# Designing a nanobody against ribosomal protein bS6

How do you cover exposed hydrophobic side chains on a β-sheet while accommodating the charges and backbone polar groups around them? That is the problem posed by this site on our target, small ribosomal subunit protein bS6 from Bacillota. All the structures and binding effects we discuss are computed, and none is measured.

The target sequence: MNDYETMLVFRPDIEDEKREALIERLKSVIGEGSQFSVDNWGLRKLAYEINDYPEGYYSLIEFKSEPDVIKEITRVCRISDILLRYMTIAKEN

The starting nanobody: EVQLVESGGGLVQPGRSLTLSCAASGFTGETLMMGWYRQAPGKQRELVAAIIFDDPIYIDSVRGRFTISRDNAKNSIYLQMNSLRPEDTALYYCARKVRYPGEEVASDYWGQGTQVTVSS

The predicted pose of the binder on its target:
């Protein structure tokens, strides 16, 4: 079990329900007992547009998981068309 | 060998200003995030300001008072702290999140910290 965080940057024109559904999908992949938490930072202006979007909706999730779960987290994020950016960080103890 | 070295901390009176500096060396991966965290006694380390995917982000309690900037030629970041308050008293850490080729996750790197104390 390692500590991770994943930053999600959503397209600004996406309904709340779709963002919540992706986050719930990620929570499902990580599983119970993960100490999963979500901190929604909300809509922020981007210094440079991403695919002509001048804003992004930022959410930070923190969780514990085995390293092999990260491949599935990455795959789900990579195929999602509502994300502009994502990154996963292995947290220092 | 990677290093992050903070400087610029000190003891100041409320309402005054400080500038923190962080020089980085030895990083060969892609920097996805660089910024400042702080830890007050008895509290958890918290984000203060960061450049994430080239976008500056601030927590609400410092927005309008603190400014993060970077100088890519010197491989450095700065935190200009204006209108300092006693609650800004903390050990301030420089951090980088760097992804190397072939890795799916970024690695987390921290400096040693520089103390900022705001009191009369």
């Amino acid at each position: 079990m390692n500590d991770y965080e994943t930053m999600l940057v959503f397209r600004p024109d996406i309904e709340d329900e779709k963002r919540e559904a992706l986050i719930e999908r990620l929570k499902s992949v990580i599983g119970e007992g993960s100490q999963f938490s979500v901190d929604n930072w909300g809509l922020r202006k981007l210094a440079y547009e991403i695919n002509d979007y001048p804003e992004g909706y930022y959410s930070l999730i923190e969780f514990k998981s085995e390293p092999d779960v990260i491949k599935e987290i990455t795959r789900v994020c990579r195929i999602s068309d509502i994300l502009l950016r994502y990154m996963t960080i292995a947290k220092e103890n | 060998e990677v290093q992050l070295v903070e400087s610029g901390g000190g003891l100041v009176q409320p309402g005054r200003s400080l500038t923190l500096s962080c020089a980085a060396s030895g990083f060969t991966g892609e920097t996805l995030m660089m910024g400042w965290y702080r830890q007050a006694p008895g509290k958890q380390r918290e984000l203060v300001a960061a450049i994430i995917f080239d976008d500056p982000i601030y927590i609400d309690s410092v927005r309008g008072r603190f400014t993060i900037s970077r100088d890519n030629a010197k491989n450095s970041i700065y935190l200009q702290m204006n209108s300092l308050r006693p609650e800004d008293t903390a050990l301030y850490y420089c951090a980088r999140k760097v992804r190397y080729p072939g890795e799916e996750v970024a690695s987390d790197y921290w400096g040693q910290g520089t103390q900022v104390t705001v009191s009369s």

Numbering runs sequentially along each chain, without an antibody scheme. Initially, the binder's CDR1 loop rests on target Met87, CDR2 reaches from there to target Trp41, and CDR3 runs alongside target Thr88 to Ala90. Each candidate carries substitutions in the best binder so far, which I call the reference, and is judged against it.

1. Summary for I52W, V105T and D108R: a large predicted setback. In the reference, binder Ile52 touches target Trp41, binder Val105 nestles against target Tyr4 and Ile70, and binder Asp108 meets target Ile89. The candidate adds bulk, polarity and a reversed charge at these respective spots. It cannot be placed reliably on the target, so we cannot tell which is responsible.

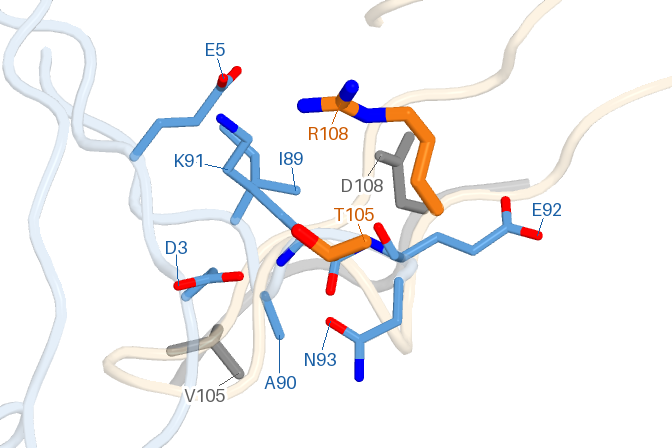
V105T and D108R, overlaid on the reference pose near target Glu5 and Ile89 to Asn93, with old side chains gray, new ones orange and target residues blue. In every panel, a dashed line is a polar contact in that particular model; some don't hold up in repeat predictions, and the text doesn't count them.

2. The way I see it, F53V, E104Y and D108Y together are a large loss for predicted binding. Binder Phe53 normally covers target Arg85 and Met87, while binder Glu104 hydrogen-bonds to target Thr74. Shrinking the first and trading two acids for rings could both uncover and crowd the interface, but no dependable complex emerges to check that.

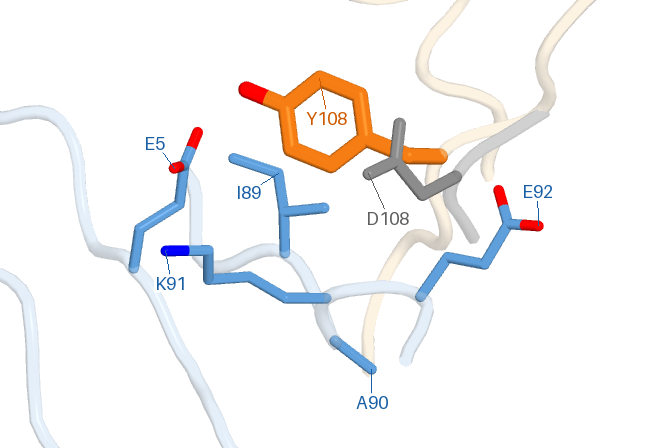
D108Y, overlaid on the reference pose near target Glu5 and Ile89 to Glu92.

3. When L32E, A106P and D108E are modeled, the complex is strongly destabilized. Binder Ala106 pairs its backbone with target Thr88 and Ala90, and proline lacks the amide hydrogen such pairing uses. Glutamate at 32 also puts a charge where leucine touches target Met87. Either might explain why this candidate finds no convincing position.

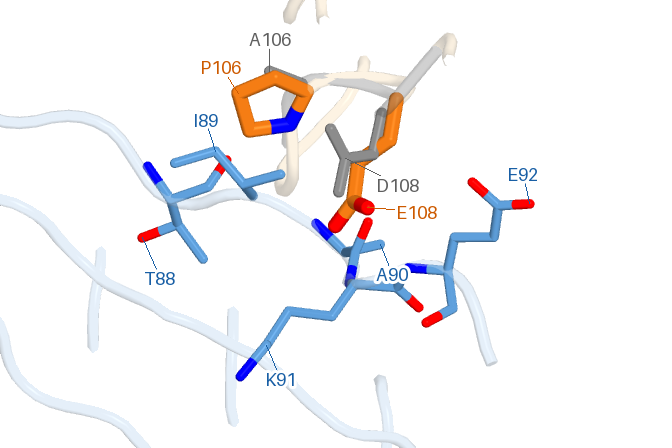
D108E and A106P, overlaid on the reference pose beside target Thr88 to Glu92.

4. The combination I52L, D54L and A106W is worth a look, because it severely impairs predicted binding. In the reference, binder Ile52 leans on target Trp41, and binder Asp54 only grazes target Ala47. Tryptophan may be too large where Ala106 meets the target strand, but with three substitutions and an uncertain placement, that is conjecture. Our reference is still the starting design.

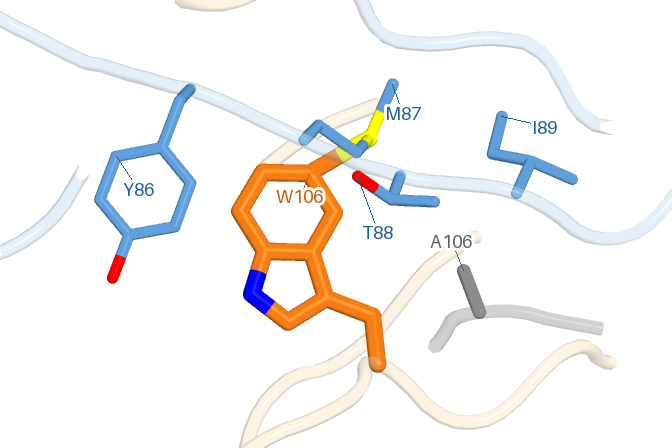
A106W beside target Tyr86 to Ile89.

5. M33V, F53W and D108S are evaluated for their effect on binding, and the computed call is strongly favorable. Binder Trp53 keeps phenylalanine's contacts with target Arg85 and Met87 and adds Met7, Val9 and Tyr86. Binder Val33 still touches target Met87, while binder Ser108 trades contact with target Ile89 for hydrogen bonds to the backbone of Ala90 and Lys91. Elsewhere, binder Arg45 gains a salt bridge to target Glu92, and binder Ile57 leaves target Tyr58. Broader packing and new hydrogen bonds may both contribute, and all three substitutions enter the reference.

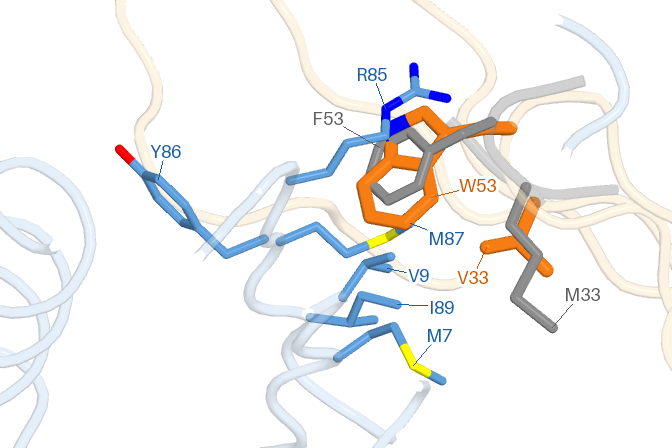
F53W and M33V with target Met7, Val9, Arg85, Tyr86 and Met87.

6. Here is the call for P56L: predicted binding is up. Neither proline nor leucine makes a lasting target contact here. Binder Ile57 regains target Tyr58, but the salt bridge to target Glu92, the hydrogen bond to target Lys91 and some packing against target Ala47 disappear. These contacts do not readily explain the gain. Leu56 is carried forward.

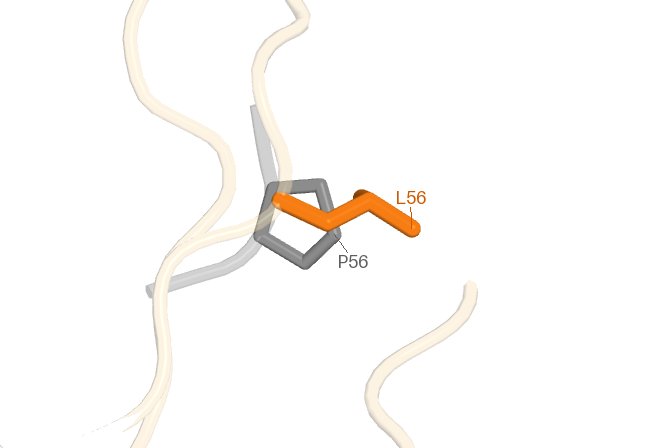
P56L, with no target residue near enough to draw.

7. Summary for V33M, V105L and S108W: a major setback in predicted binding. Methionine simply restores the starting residue. Leucine needs more room against target Tyr4 and Ile70, and tryptophan removes the serine hydroxyl that bonds to target Ala90. Crowding is plausible, though there is no trustworthy structure to confirm it.

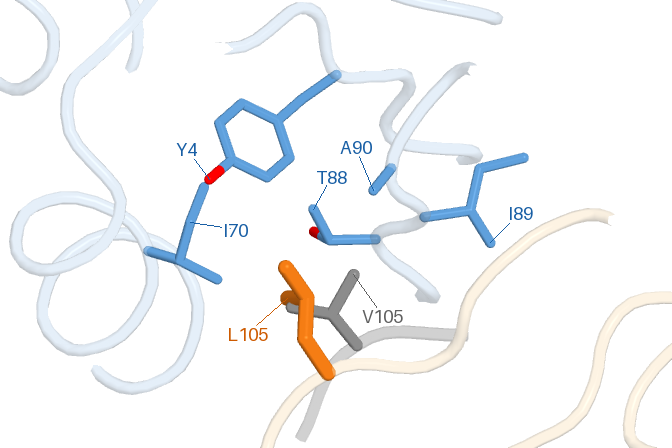
V105L among target Tyr4, Ile70 and Thr88 to Ala90.

8. The way I see it, D55F is a heavy loss for modeled binding. Binder Asp55 hydrogen-bonds to target Tyr58 and to the backbone of target Ala47. A phenyl ring can make neither bond, and this substitution alone leaves the binder without a reliable placement. I infer that the aspartate is a polar anchor.

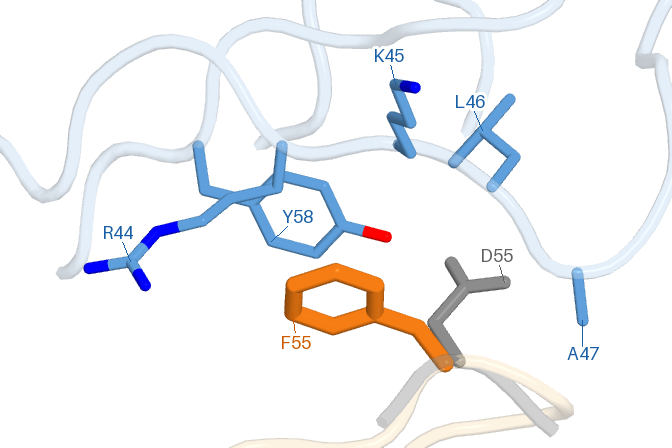
D55F near target Arg44 to Ala47 and Tyr58.

9. When S108N is modeled, the stability of the complex is essentially unaffected. Serine's hydrogen bond to target Ala90 gives way to bonds with target Lys91 and Asn93, plus contact with Ile89. One compact polar residue apparently compensates for the other, and the reference keeps serine.

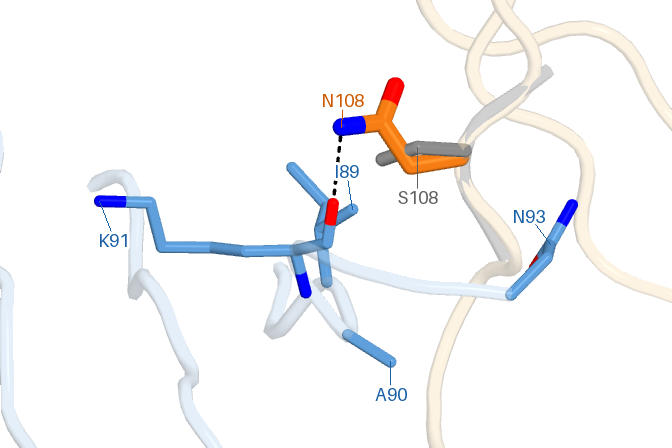
S108N with target Ile89, Ala90, Lys91 and Asn93.

10. The set L32E, K97R and S108Q is worth a look, because it sharply impairs expected binding. Binder Lys97 forms a salt bridge with target Glu5, and arginine preserves the charge but changes its geometry. Glutamate again replaces the leucine beside target Met87, and glutamine lengthens position 108. The candidate has no well-defined binding position, and the three effects cannot be separated.

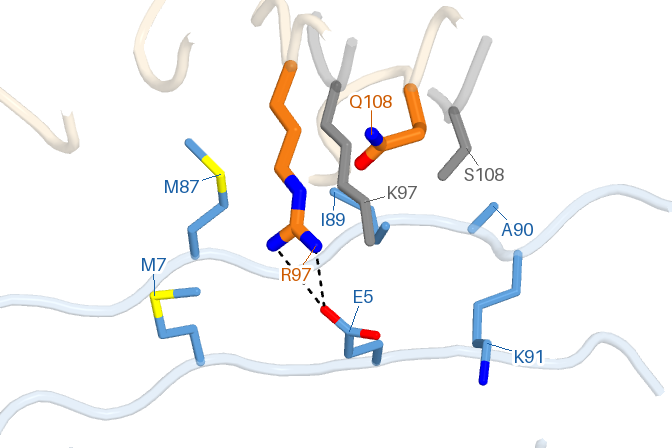
K97R and S108Q near target Glu5, Met7, Met87 and Ile89 to Lys91.

11. L32W is evaluated for its effect on binding, and the predicted call is strongly unfavorable. Tryptophan touches target Met87 as leucine does, but binder Trp53 loses target Met7, and binder Val105 loses target Tyr4 and Ile70. The larger ring seems to keep its own contact at the expense of the other two loops.

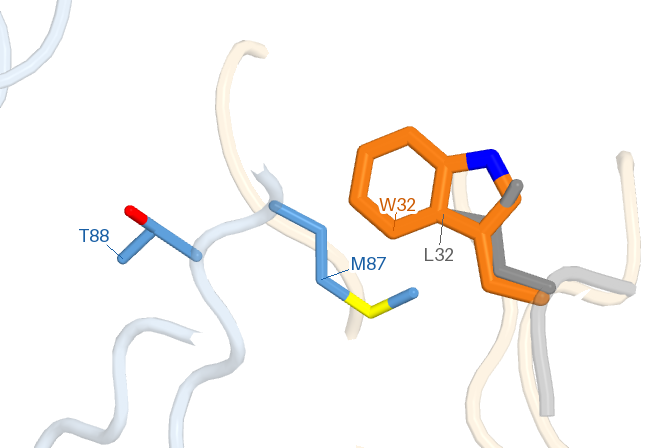
L32W beside target Met87 and Thr88.

12. Here is the call for I57W: computed binding is far down. Isoleucine fits against target Trp41, Arg44 and Tyr58, whereas tryptophan holds no steady contact. The binder shifts, separating its Leu47 from target Trp41 and its Lys97 from target Glu5. Probably the ring cannot fit the space that isoleucine fills.

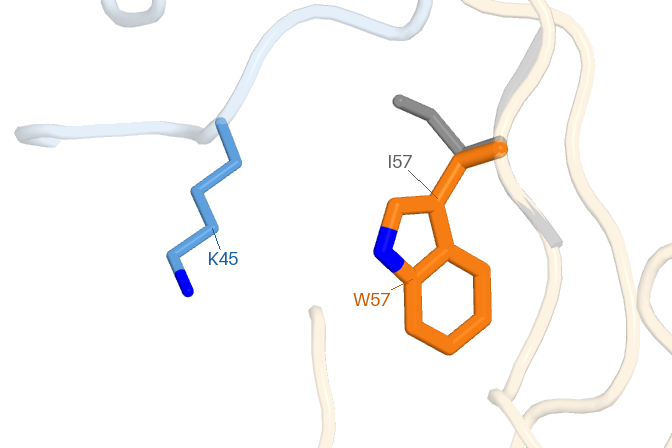
I57W near target Lys45, with the reference binder overlaid on the new pose.

13. Summary for E104I: a neutral change in predicted binding. Glutamate touches target Lys71 and hydrogen-bonds to Thr74, while isoleucine rests against Ile70 and Lys71 on the same target helix. Nonpolar contact may offset the lost bond. The reference retains Glu104.

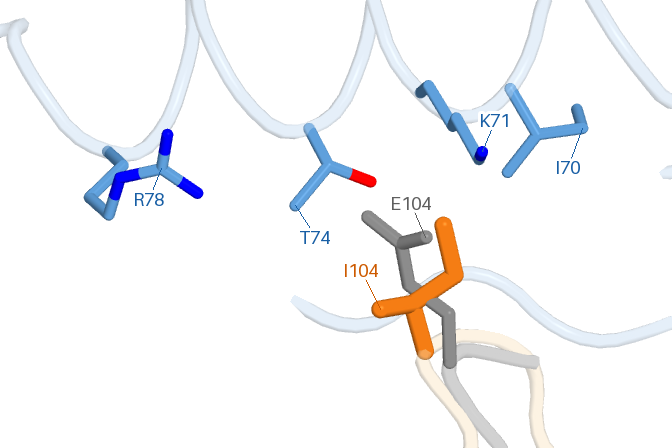
E104I with target Ile70, Lys71, Thr74 and Arg78.

14. The way I see it, W53V is a large loss for predicted binding. Valine retains target Arg85 but no longer reaches Met7, Val9, Tyr86 or Met87. Nearby, binder Ile52 moves from target Trp41 to Met87, which binder Val33 stops touching. This single substitution supports the idea that the patch needs a broad side chain.

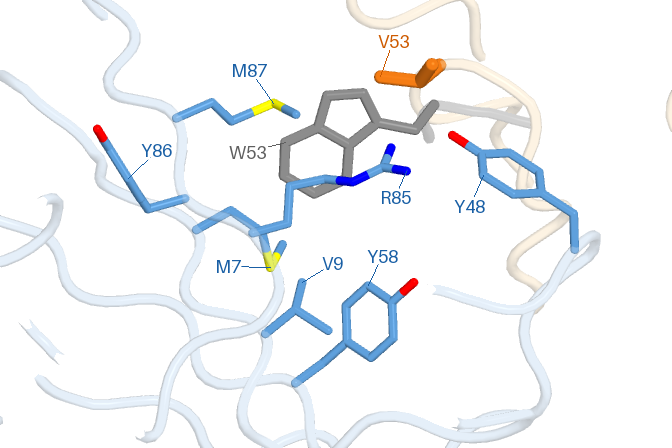
W53V with target Met7, Val9 and Arg85 to Met87.

15. When A106V is modeled, the complex is stabilized. Valine preserves the backbone pairing with target Thr88 and Ala90 and the contact with Ile89, and it also reaches Met87. Its branched shape favors β-strands, which may help. Binder Arg45 recovers its salt bridge to target Glu92, and binder Ser108 and Trp110 engage target Lys91, although binder Val105 lets go of target Thr88. Val106 joins the reference.

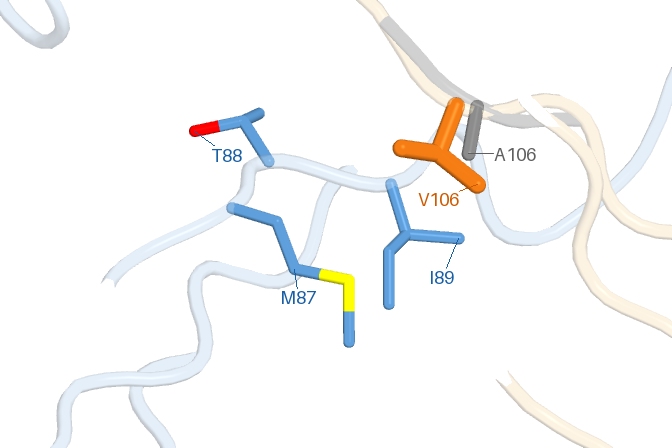
A106V beside target Met87, Thr88 and Ile89.

16. S108M is worth a look, because it greatly impairs modeled binding. Serine bonds to target Ala90 through both backbone and hydroxyl, whereas methionine touches target Ile89 and bonds through its backbone to Asn93. Binder Arg45, Ile57 and Trp110 also lose contacts with target Glu92, Tyr58 and Lys91, respectively. Since asparagine is tolerated, the likely need is a short side chain that can hydrogen-bond to the target backbone. Serine stays.

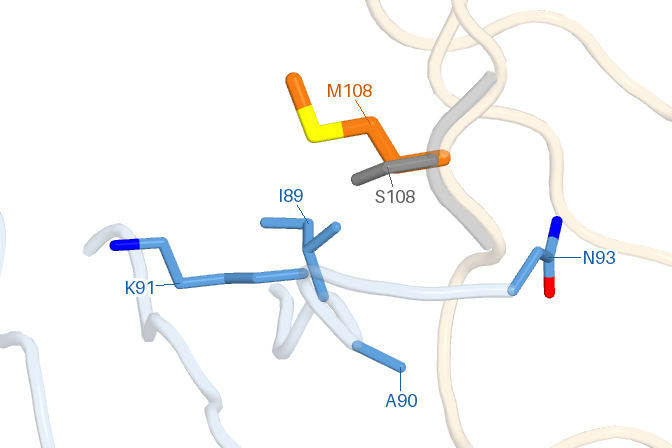
S108M with target Ile89, Ala90, Lys91 and Asn93.

The best design overall is candidate 15, which carries M33V, F53W, P56L, A106V and D108S. It is predicted to bind far better than the starting nanobody, with a confidently modeled interface.

Its sequence: EVQLVESGGGLVQPGRSLTLSCAASGFTGETLVMGWYRQAPGKQRELVAAIIWDDLIYIDSVRGRFTISRDNAKNSIYLQMNSLRPEDTALYYCARKVRYPGEEVVSSYWGQGTQVTVSS

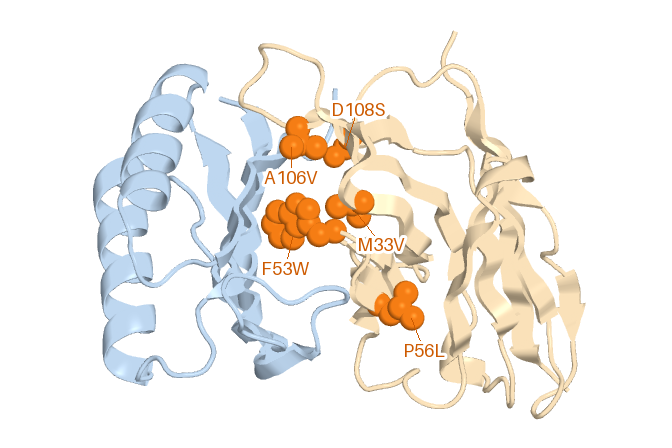
The final complex, with the target pale blue, the binder pale orange and the side chains that differ from the start as orange spheres.

So what does this target want? The predictions favor a broad aromatic side chain at binder position 53, covering the patch around target Met7, Val9 and Met87. They favor moderately sized aliphatic residues elsewhere on the binder: Leu32, Ile57 and, where the two backbones pair, Val106. The favored polar anchors are binder Asp55, facing target Ala47 and Tyr58, and serine or asparagine at 108. Binder Leu56 helps for unclear reasons, and position 104 accepts glutamate or isoleucine. Binder Val33, Ile52, Lys97 and Val105 also contact the target, but none is tested alone.

The predictions argue against tryptophan at binder positions 32 and 57, a small residue at 53, and large nonpolar residues at 55 or 108. More tentatively, they discourage a negative charge at 32 and proline or tryptophan at 106. Added hydrophobic surface is favored where it fits and leaves the hydrogen bonds to the target backbone intact.